# A nanobody against a helix-and-loop patch on a phosphopantetheine attachment domain

A phenylalanine at the end of a helix is the most distinctive residue of this site, an aromatic ring with isoleucines, threonines and charged side chains around it. The target is a phosphopantetheine attachment site domain from Clostridium saccharoperbutylacetonicum. All structures and changes in binding described here come from computation, not measurement.

Target sequence: MKKILNEIIDYLSKVLTAEKIQEDTQLIEENMLDSLGIVSLLTFIETTFGIDLADDDFDINNFSSPLKIAELIHEHSVEMEK

Starting nanobody: QVKLEESGGGSVQAGGSLRLSCAASGHSIRTNPAGWFRQVPGKEREGVARINDIFESTWYADSVRDRFTISQDNAKNTVYLQMNSLKLEDTAIYYCTLEIVSGRRGSTTPVVWGQGTQVTVSS

Predicted structure:
Amino acid sequence: MKKILNEIIDYLSKVLTAEKIQEDTQLIEENMLDSLGIVSLLTFIETTFGIDLADDDFDINNFSSPLKIAELIHEHSVEMEK
Amino acid sequence: QVKLEESGGGSVQAGGSLRLSCAASGHSIRTNPAGWFRQVPGKEREGVARINDIFESTWYADSVRDRFTISQDNAKNTVYLQMNSLKLEDTAIYYCTLEIVSGRRGSTTPVVWGQGTQVTVSS
Repeated sequence: MKKILNEIIDYLSKVLTAEKIQEDTQLIEENMLDSLGIVSLLTFIETTFGIDLADDDFDINNFSSPLKIAELIHEHSVEMEK
Repeated sequence: QVKLEESGGGSVQAGGSLRLSCAASGHSIRTNPAGWFRQVPGKEREGVARINDIFESTWYADSVRDRFTISQDNAKNTVYLQMNSLKLEDTAIYYCTLEIVSGRRGSTTPVVWGQGTQVTVSS
């Protein structure tokens, strides 16, 4: 899980250069991502980790912070790596 | 272009050890699963070990479990197979693989193969 989290933080640090990104950064509450930023984040997740995100994955709580995003990816990895 | 170069193969007596290396170029191994397959001439290739480092996941064939260890060094872009307690039946050509993650699960995932390195175990 720590490696997944680091990849998410590294990505967000690149695309949100004016922001300091930590595991608990409130991405949604702080309006850090516009609609294009959210689509780009989803594309990054799918292409980097090889994940197909389903409709129930789009709960806003899954994307509230880098840690929550990493948890979502980890849950998918358990199913993928069985 | 993605290329895999295996090294570290050779001859060893049963009970001995070898360490195979697979240096990747043209693509990062950090988020892409890597693995080792082996083939005895006249038989089909069989999976030996697989690592998906970003998910901290490893897999081993039953025949090599507890004797072989797959690992990787992301800084050197290199995958390793440590082979201990080698047996005669481990004699084969060993191939490194890299699965190129490109998105959606269920999509065809290209696999890049090395040219192979011979491992020969003698009594």

Numbering runs sequentially along each chain, without an antibody scheme. Every edit is to the nanobody, and each mutant is compared with the current lead, the best design so far.

## The polar rim and the flanking loops

What happens with tyrosine in place of Asn52, in CDR2?

Result: This is predicted to diminish binding greatly. Asn52 hydrogen-bonds to the target's Glu81 and rests against it, whereas the mutant has no reliable bound structure. A rigid ring may fit poorly where the small amide sits.

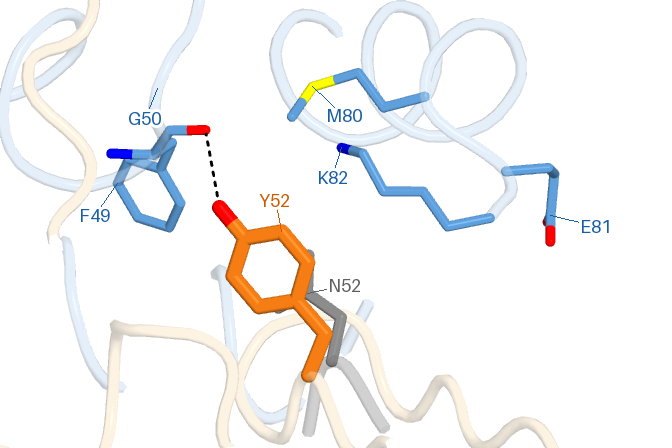
Tyrosine in place of Asn52 near target Phe49, Met80 and Glu81, with the old side chain gray, the new one orange and the target blue. Throughout, dashed lines are the polar contacts of just the one model drawn; only those that persist from model to model count as bonds in the text.

How about tryptophan in place of Arg105, in CDR3?

Result: The edit is predicted to diminish binding sharply. Arg105 lies against the target's Asp52, and no dependable complex emerges with tryptophan. A bulky, neutral ring is plausibly a poor partner for that carboxylate.

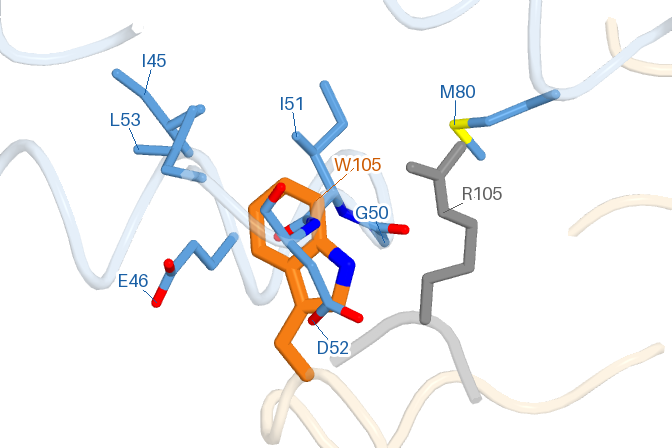
Tryptophan in place of Arg105, overlaid on the lead's pose near target Glu46 and Asp52.

Suppose we put isoleucine in place of Pro33, in CDR1, and leucine in place of Val101, in CDR3?

Result: Together they are predicted to diminish binding greatly. Pro33 has no lasting target contact, and Val101 only grazes the target from Thr47 to Gly50. The mutant's placement is uncertain; altered loop shape could be responsible, but neither edit is isolated.

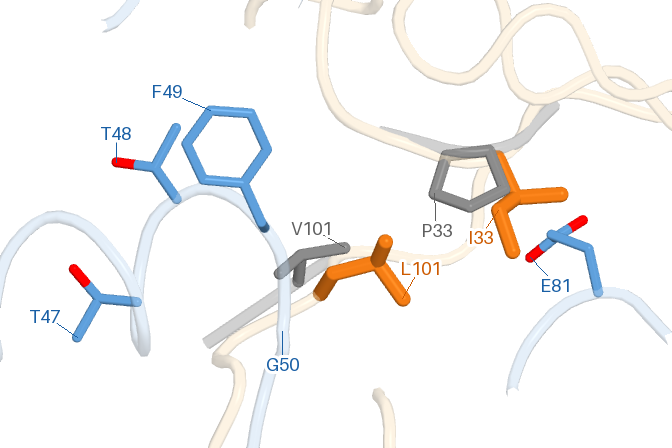
Isoleucine in place of Pro33 and leucine in place of Val101, overlaid near target Thr47 to Gly50.

What does CDR1 make of tyrosine in place of Arg30 and aspartate in place of Thr31?

Result: The pair is predicted to diminish binding severely, leaving no trustworthy pose. Arg30 forms a salt bridge with the target's Glu7, and Thr31 rests on its Thr48. Removing a positive charge and adding a negative one near Glu7 probably works against the pairing.

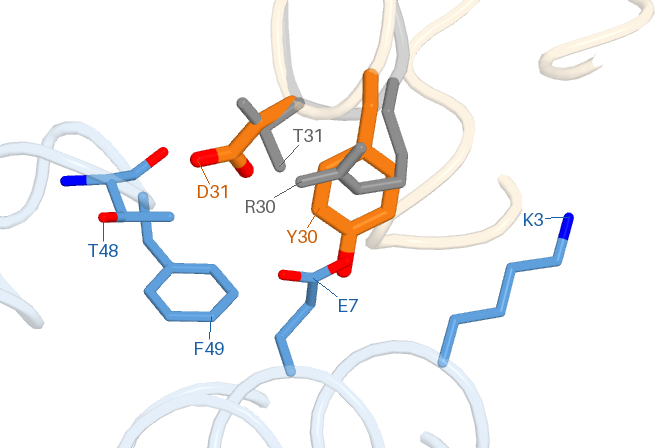
Tyrosine in place of Arg30 and aspartate in place of Thr31, overlaid near target Glu7 and Thr48.

What about isoleucine in place of Asn52?

Result: This mutant is predicted to diminish binding greatly, and its position on the target is unresolved. Isoleucine cannot supply asparagine's hydrogen bond to target Glu81. Taken with tyrosine, it suggests that this position dislikes bulky, largely nonpolar groups.

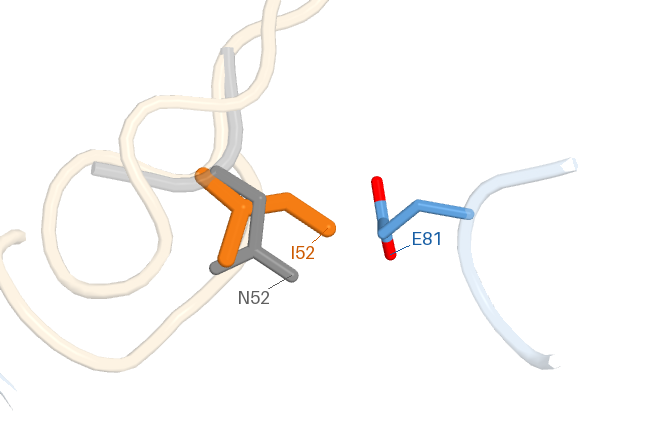
Isoleucine in place of Asn52, overlaid beside target Glu81.

And isoleucine in place of Glu56, further along CDR2?

Result: The change is predicted to diminish binding steeply, with no credible complex. Glu56 only brushes the target's Met1 and Lys3, so direct contacts explain little. Its charge may matter near the lysine.

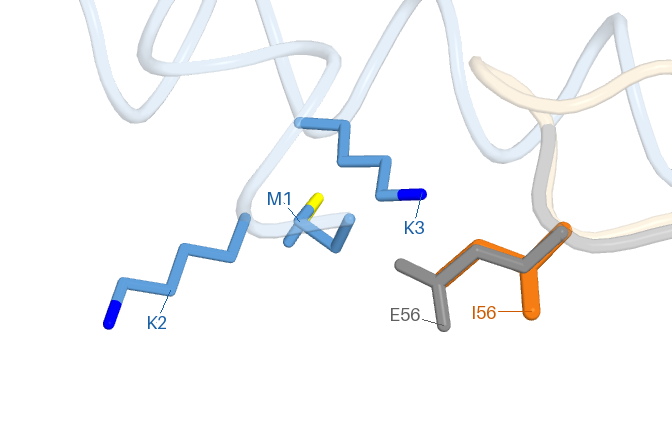
Isoleucine in place of Glu56, overlaid near target Met1, Lys2 and Lys3.

## The hydrophobic patch and its borders

What follows from valine in place of Ile54, in CDR2?

Result: Valine is predicted to boost binding, and this mutant becomes the current lead. Ile54 presses against the target's Lys3, Ile4, Glu7 and Phe49. Valine, a carbon smaller, keeps that packing except at Glu7, so it may fill the nonpolar space without crowding a charged group.

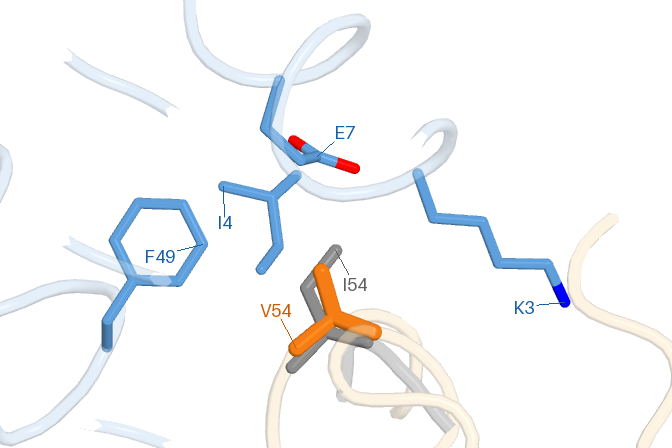
Valine in place of Ile54 among target Lys3, Ile4, Glu7 and Phe49.

What if we put glutamine in place of both Phe55, in CDR2, and Ser102, in CDR3?

Result: These edits are predicted to diminish binding greatly, and no convincing pose remains. Phe55 nestles among the target's Ile4, Phe49, Ile73 and Ser77, while Ser102 merely skims its Thr47. Losing the ring from that mostly oily patch is the likelier cause, though the edits come together.

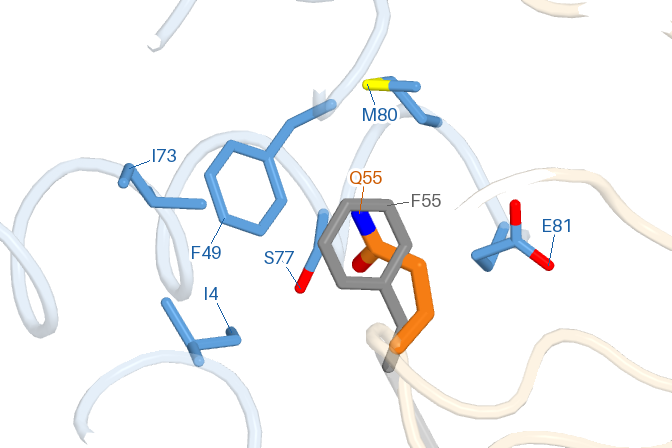
Glutamine in place of Phe55, overlaid among target Ile4, Phe49, Ile73 and Ser77.

How does phenylalanine fare in place of Arg105?

Result: It is predicted to diminish binding. In the current lead, Arg105 both touches the target's Asp52 and forms a salt bridge with it. Phenylalanine keeps the contact but loses the bridge, suggesting that charge matters here.

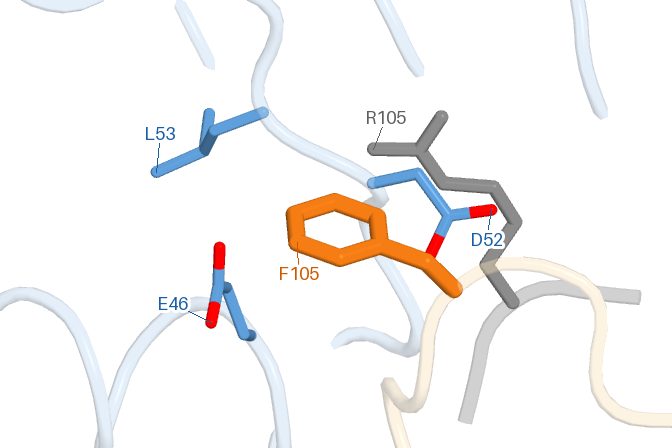
Phenylalanine in place of Arg105 near target Glu46, Asp52 and Leu53.

What comes of threonine in place of Ser57, in CDR2, with leucine in place of Gly106, in CDR3?

Result: Predicted binding is essentially unchanged, and the lead stays. Threonine retains a hydroxyl and, like serine, touches and hydrogen-bonds to the target's Glu81. Nanobody position 106 makes no regular contact with either residue in place.

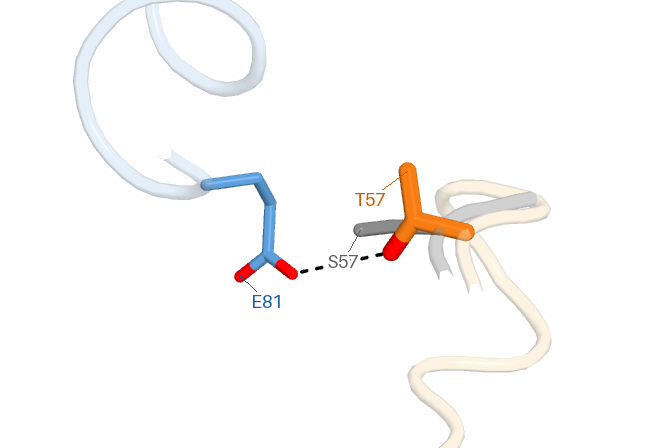
Threonine in place of Ser57 beside target Glu81.

What about asparagine in place of Thr31, with isoleucine back in place of Val54?

Result: The combination is predicted to diminish binding heavily, with no reliable docking. Thr31 lies against target Glu7 and Thr48, and Val54 against Lys3, Ile4 and Phe49. Since isoleucine allows a bound structure in the starting design, suspicion falls on asparagine, though reversing a favorable edit probably contributes.

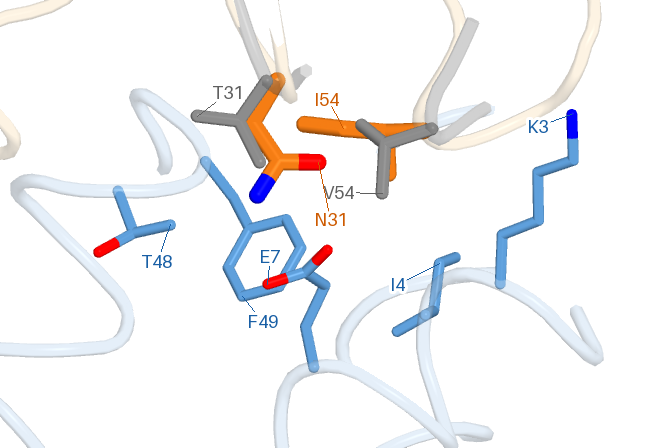
Asparagine in place of Thr31 and isoleucine in place of Val54, overlaid near target Glu7, Thr48 and Phe49.

And asparagine in place of Thr31, with glycine in place of Arg105?

Result: This pairing is predicted to diminish binding greatly, and its pose is uncertain. Glycine cannot form arginine's salt bridge with target Asp52, and asparagine replaces the threonine that fits against target Glu7 and Thr48. Either could account for the drop.

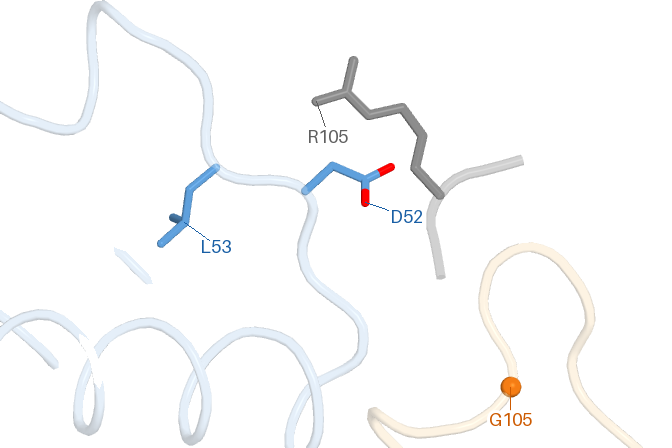
Glycine in place of Arg105, overlaid near target Asp52 and Leu53.

## The helix end and the loop beyond it

What happens with arginine in place of Asn52 and isoleucine in place of Val101?

Result: The two are predicted to boost binding, and both enter the current lead. Asparagine's hydrogen bond to target Glu81 gives way to arginine's bonds to the backbone of target Thr48 and Phe49, plus packing on Phe49. A long, flexible donor plausibly suits the free carbonyls at a helix end, as tyrosine and isoleucine would not.

Ile101, like valine, only grazes target Thr47 to Gly50. Elsewhere, nanobody Phe55 gains contact with target Met80, and nanobody Arg104 a salt bridge with target Glu46. The contacts point to Arg52, but credit remains shared.

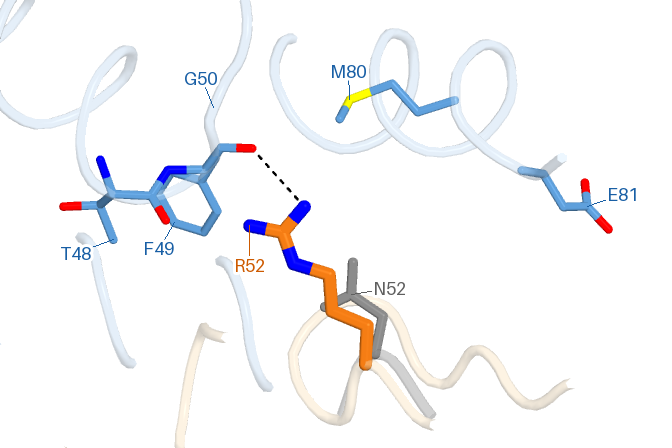
Arginine in place of Asn52 near target Thr48, Phe49, Gly50 and Glu81.

Suppose we now put tyrosine in place of Ile101 and asparagine in place of Arg105?

Result: This mutant is predicted to diminish binding greatly. Tyrosine lies more fully against target Thr47 to Gly50, while asparagine loses arginine's light touch on target Gly50 to Asp52. Nanobody Thr31 gains a hydrogen bond to the target's Thr48 backbone, and Phe55 trades target Met80 for Ile73. However, nanobody Asp53 stops packing on target Lys3, and Arg104 loses its salt bridge to target Asp52. Added packing apparently fails to repay these losses.

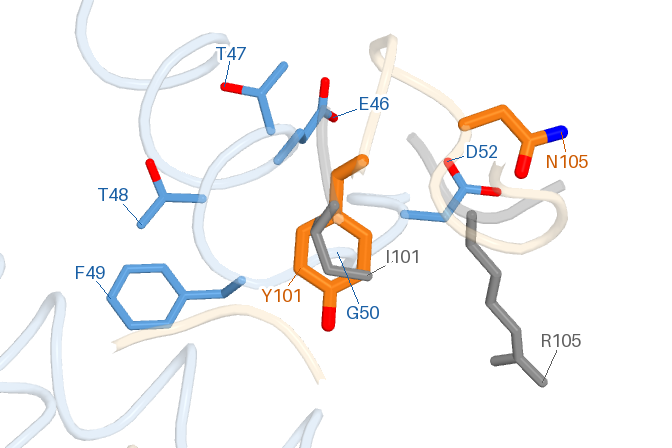
Tyrosine in place of Ile101 and asparagine in place of Arg105 along target Glu46 to Gly50 and Asp52.

What about isoleucine in place of Ser102 and leucine in place of Gly103?

Result: They are predicted to diminish binding. Ile102 loses serine's slight contact with target Thr47, while Leu103 settles on Thr47, which glycine only brushes. Nanobody Ile101 also gains packing there, as does Glu56 on target Lys3. But nanobody Arg104 loses its salt bridges to target Glu46 and Asp52, which may outweigh the gains.

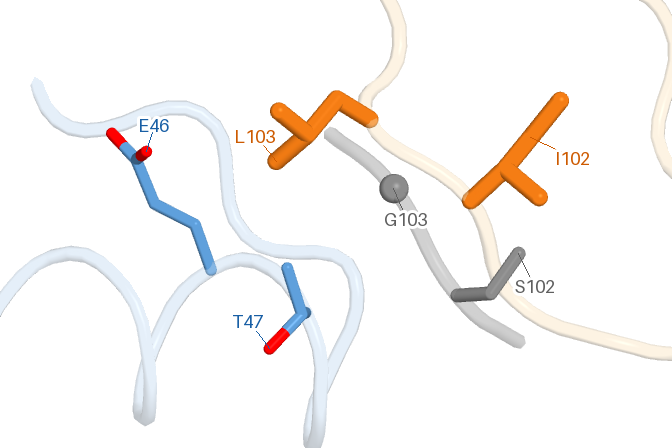
Isoleucine in place of Ser102 and leucine in place of Gly103 near target Glu46 and Thr47.

What if asparagine returns in place of Arg52, with glutamine in place of Ser102?

Result: These changes are predicted to diminish binding. Arginine's backbone bonds to target Thr48 and Phe49 vanish, and asparagine finds no steady partner. Gln102 skims target Thr47 just as serine does, so losing arginine is the likelier explanation.

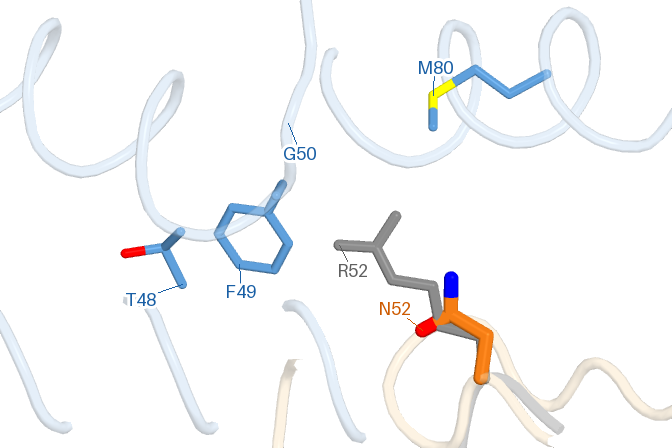
Asparagine in place of Arg52 near target Thr48, Phe49 and Gly50.

How do serine in place of Ile101 and aspartate in place of Ser102 fare?

Result: The pair is predicted to diminish binding sharply. Of the target stretch that isoleucine grazes, Ser101 reaches only Thr47, and Asp102 makes no lasting contact. Nanobody Arg104 loses its bridges to target Glu46 and Asp52, perhaps because the loop shifts.

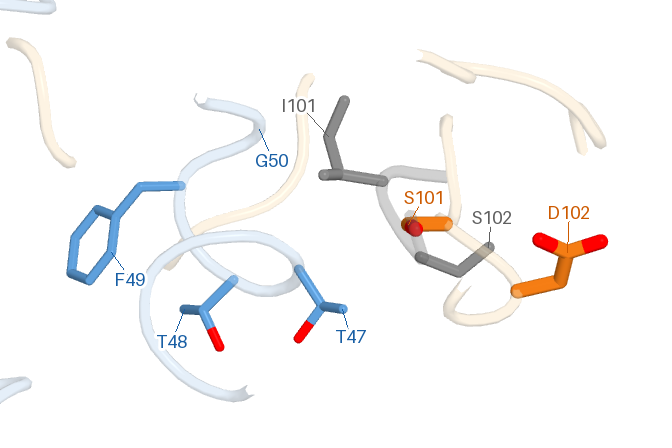
Serine in place of Ile101 and aspartate in place of Ser102 near target Thr47 to Gly50.

## The aromatic pocket and the loop periphery

What follows from tyrosine in place of Phe55 and asparagine in place of Gly103?

Result: The mutant is predicted to diminish binding greatly. Tyrosine keeps the packing on target Ile4, Phe49 and Ser77 and adds a hydrogen bond to the Phe49 backbone, but loses Met80. Asn103 loses glycine's faint contacts with target Glu46, Thr47 and Gly50. Burying a hydroxyl may cost more than its bond returns, although the edits are not separated.

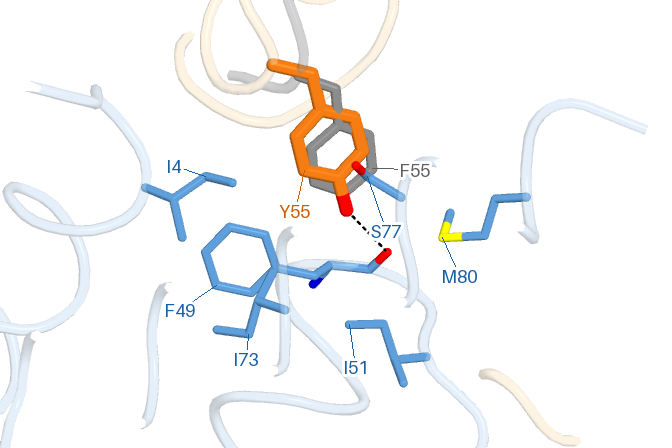
Tyrosine in place of Phe55 among target Ile4, Phe49, Ser77 and Met80.

What about threonine in place of Ser28, in CDR1, and glutamate in place of Gly103?

Result: Together they are predicted to boost binding, giving a new lead. Neither Ser28 nor Thr28 steadily touches the target, and Glu103 gives up glycine's faint contacts. Around them, nanobody Ser102 gains a backbone-to-backbone hydrogen bond with target Thr47, Arg104 packs on target Gly50, and Glu56 on target Lys3. Phe55 loses target Met80, and Arg104 its bridge to target Glu46. The benefit seems indirect, perhaps through loop shape, and belongs to the pair.

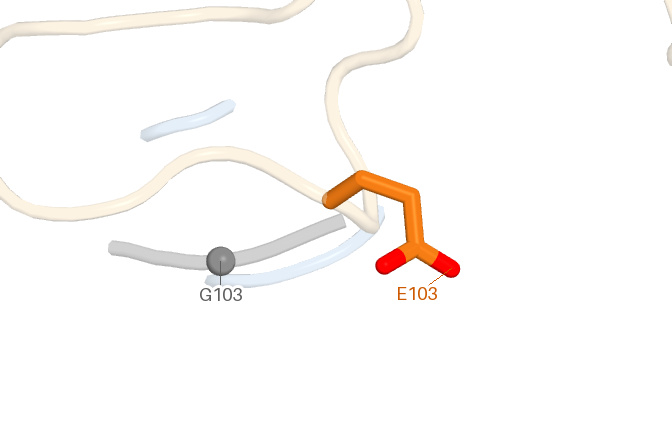
Glutamate in place of Gly103, with the earlier nanobody overlaid on the new pose and no target residue close enough to show.

## What the target wants

That mutant is the best design overall, carrying Thr28, Arg52, Val54, Ile101 and Glu103. It has a confidently modelled interface and is predicted to bind far better than the starting nanobody.

Final nanobody: QVKLEESGGGSVQAGGSLRLSCAASGHTIRTNPAGWFRQVPGKEREGVARIRDVFESTWYADSVRDRFTISQDNAKNTVYLQMNSLKLEDTAIYYCTLEIISERRGSTTPVVWGQGTQVTVSS

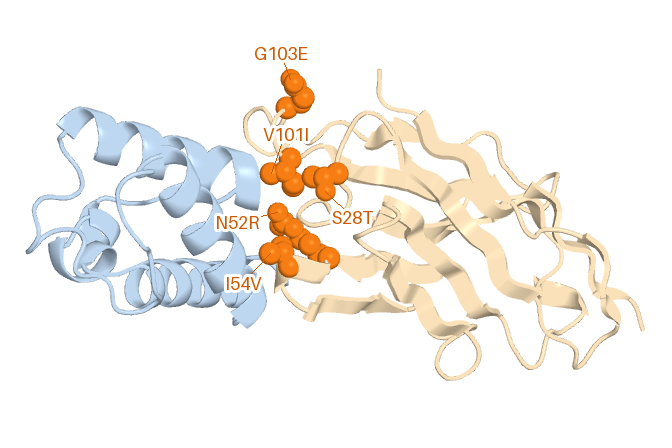
The whole final complex, target pale blue and nanobody pale orange, with side chains that differ from the start as orange spheres.

The predictions favor a nonpolar center in CDR2: a compact valine at 54 and phenylalanine at 55 against the target's Ile4 and Phe49. Beside them, they favor arginine at nanobody position 52, reaching the backbone of target Thr48 and Phe49.

Around that center, the modelled interface pairs opposite charges: nanobody Arg30 with target Glu7, Asp53 with Lys3, Arg50 with Glu81, and Arg104 with Asp52. The predictions also favor keeping the nanobody's Thr31, Glu56 and Arg105, a small hydroxyl at 57 for target Glu81, and a medium aliphatic residue at 101 beside target Phe49.

They disfavor polar replacements for Phe55, tyrosine or isoleucine at nanobody position 52, aromatics at 105, and CDR3 changes that pull Arg104 away from target Asp52. Several of these preferences rest on paired edits and are tentative, but extra packing or an added hydrogen bond does not by itself assure better predicted binding.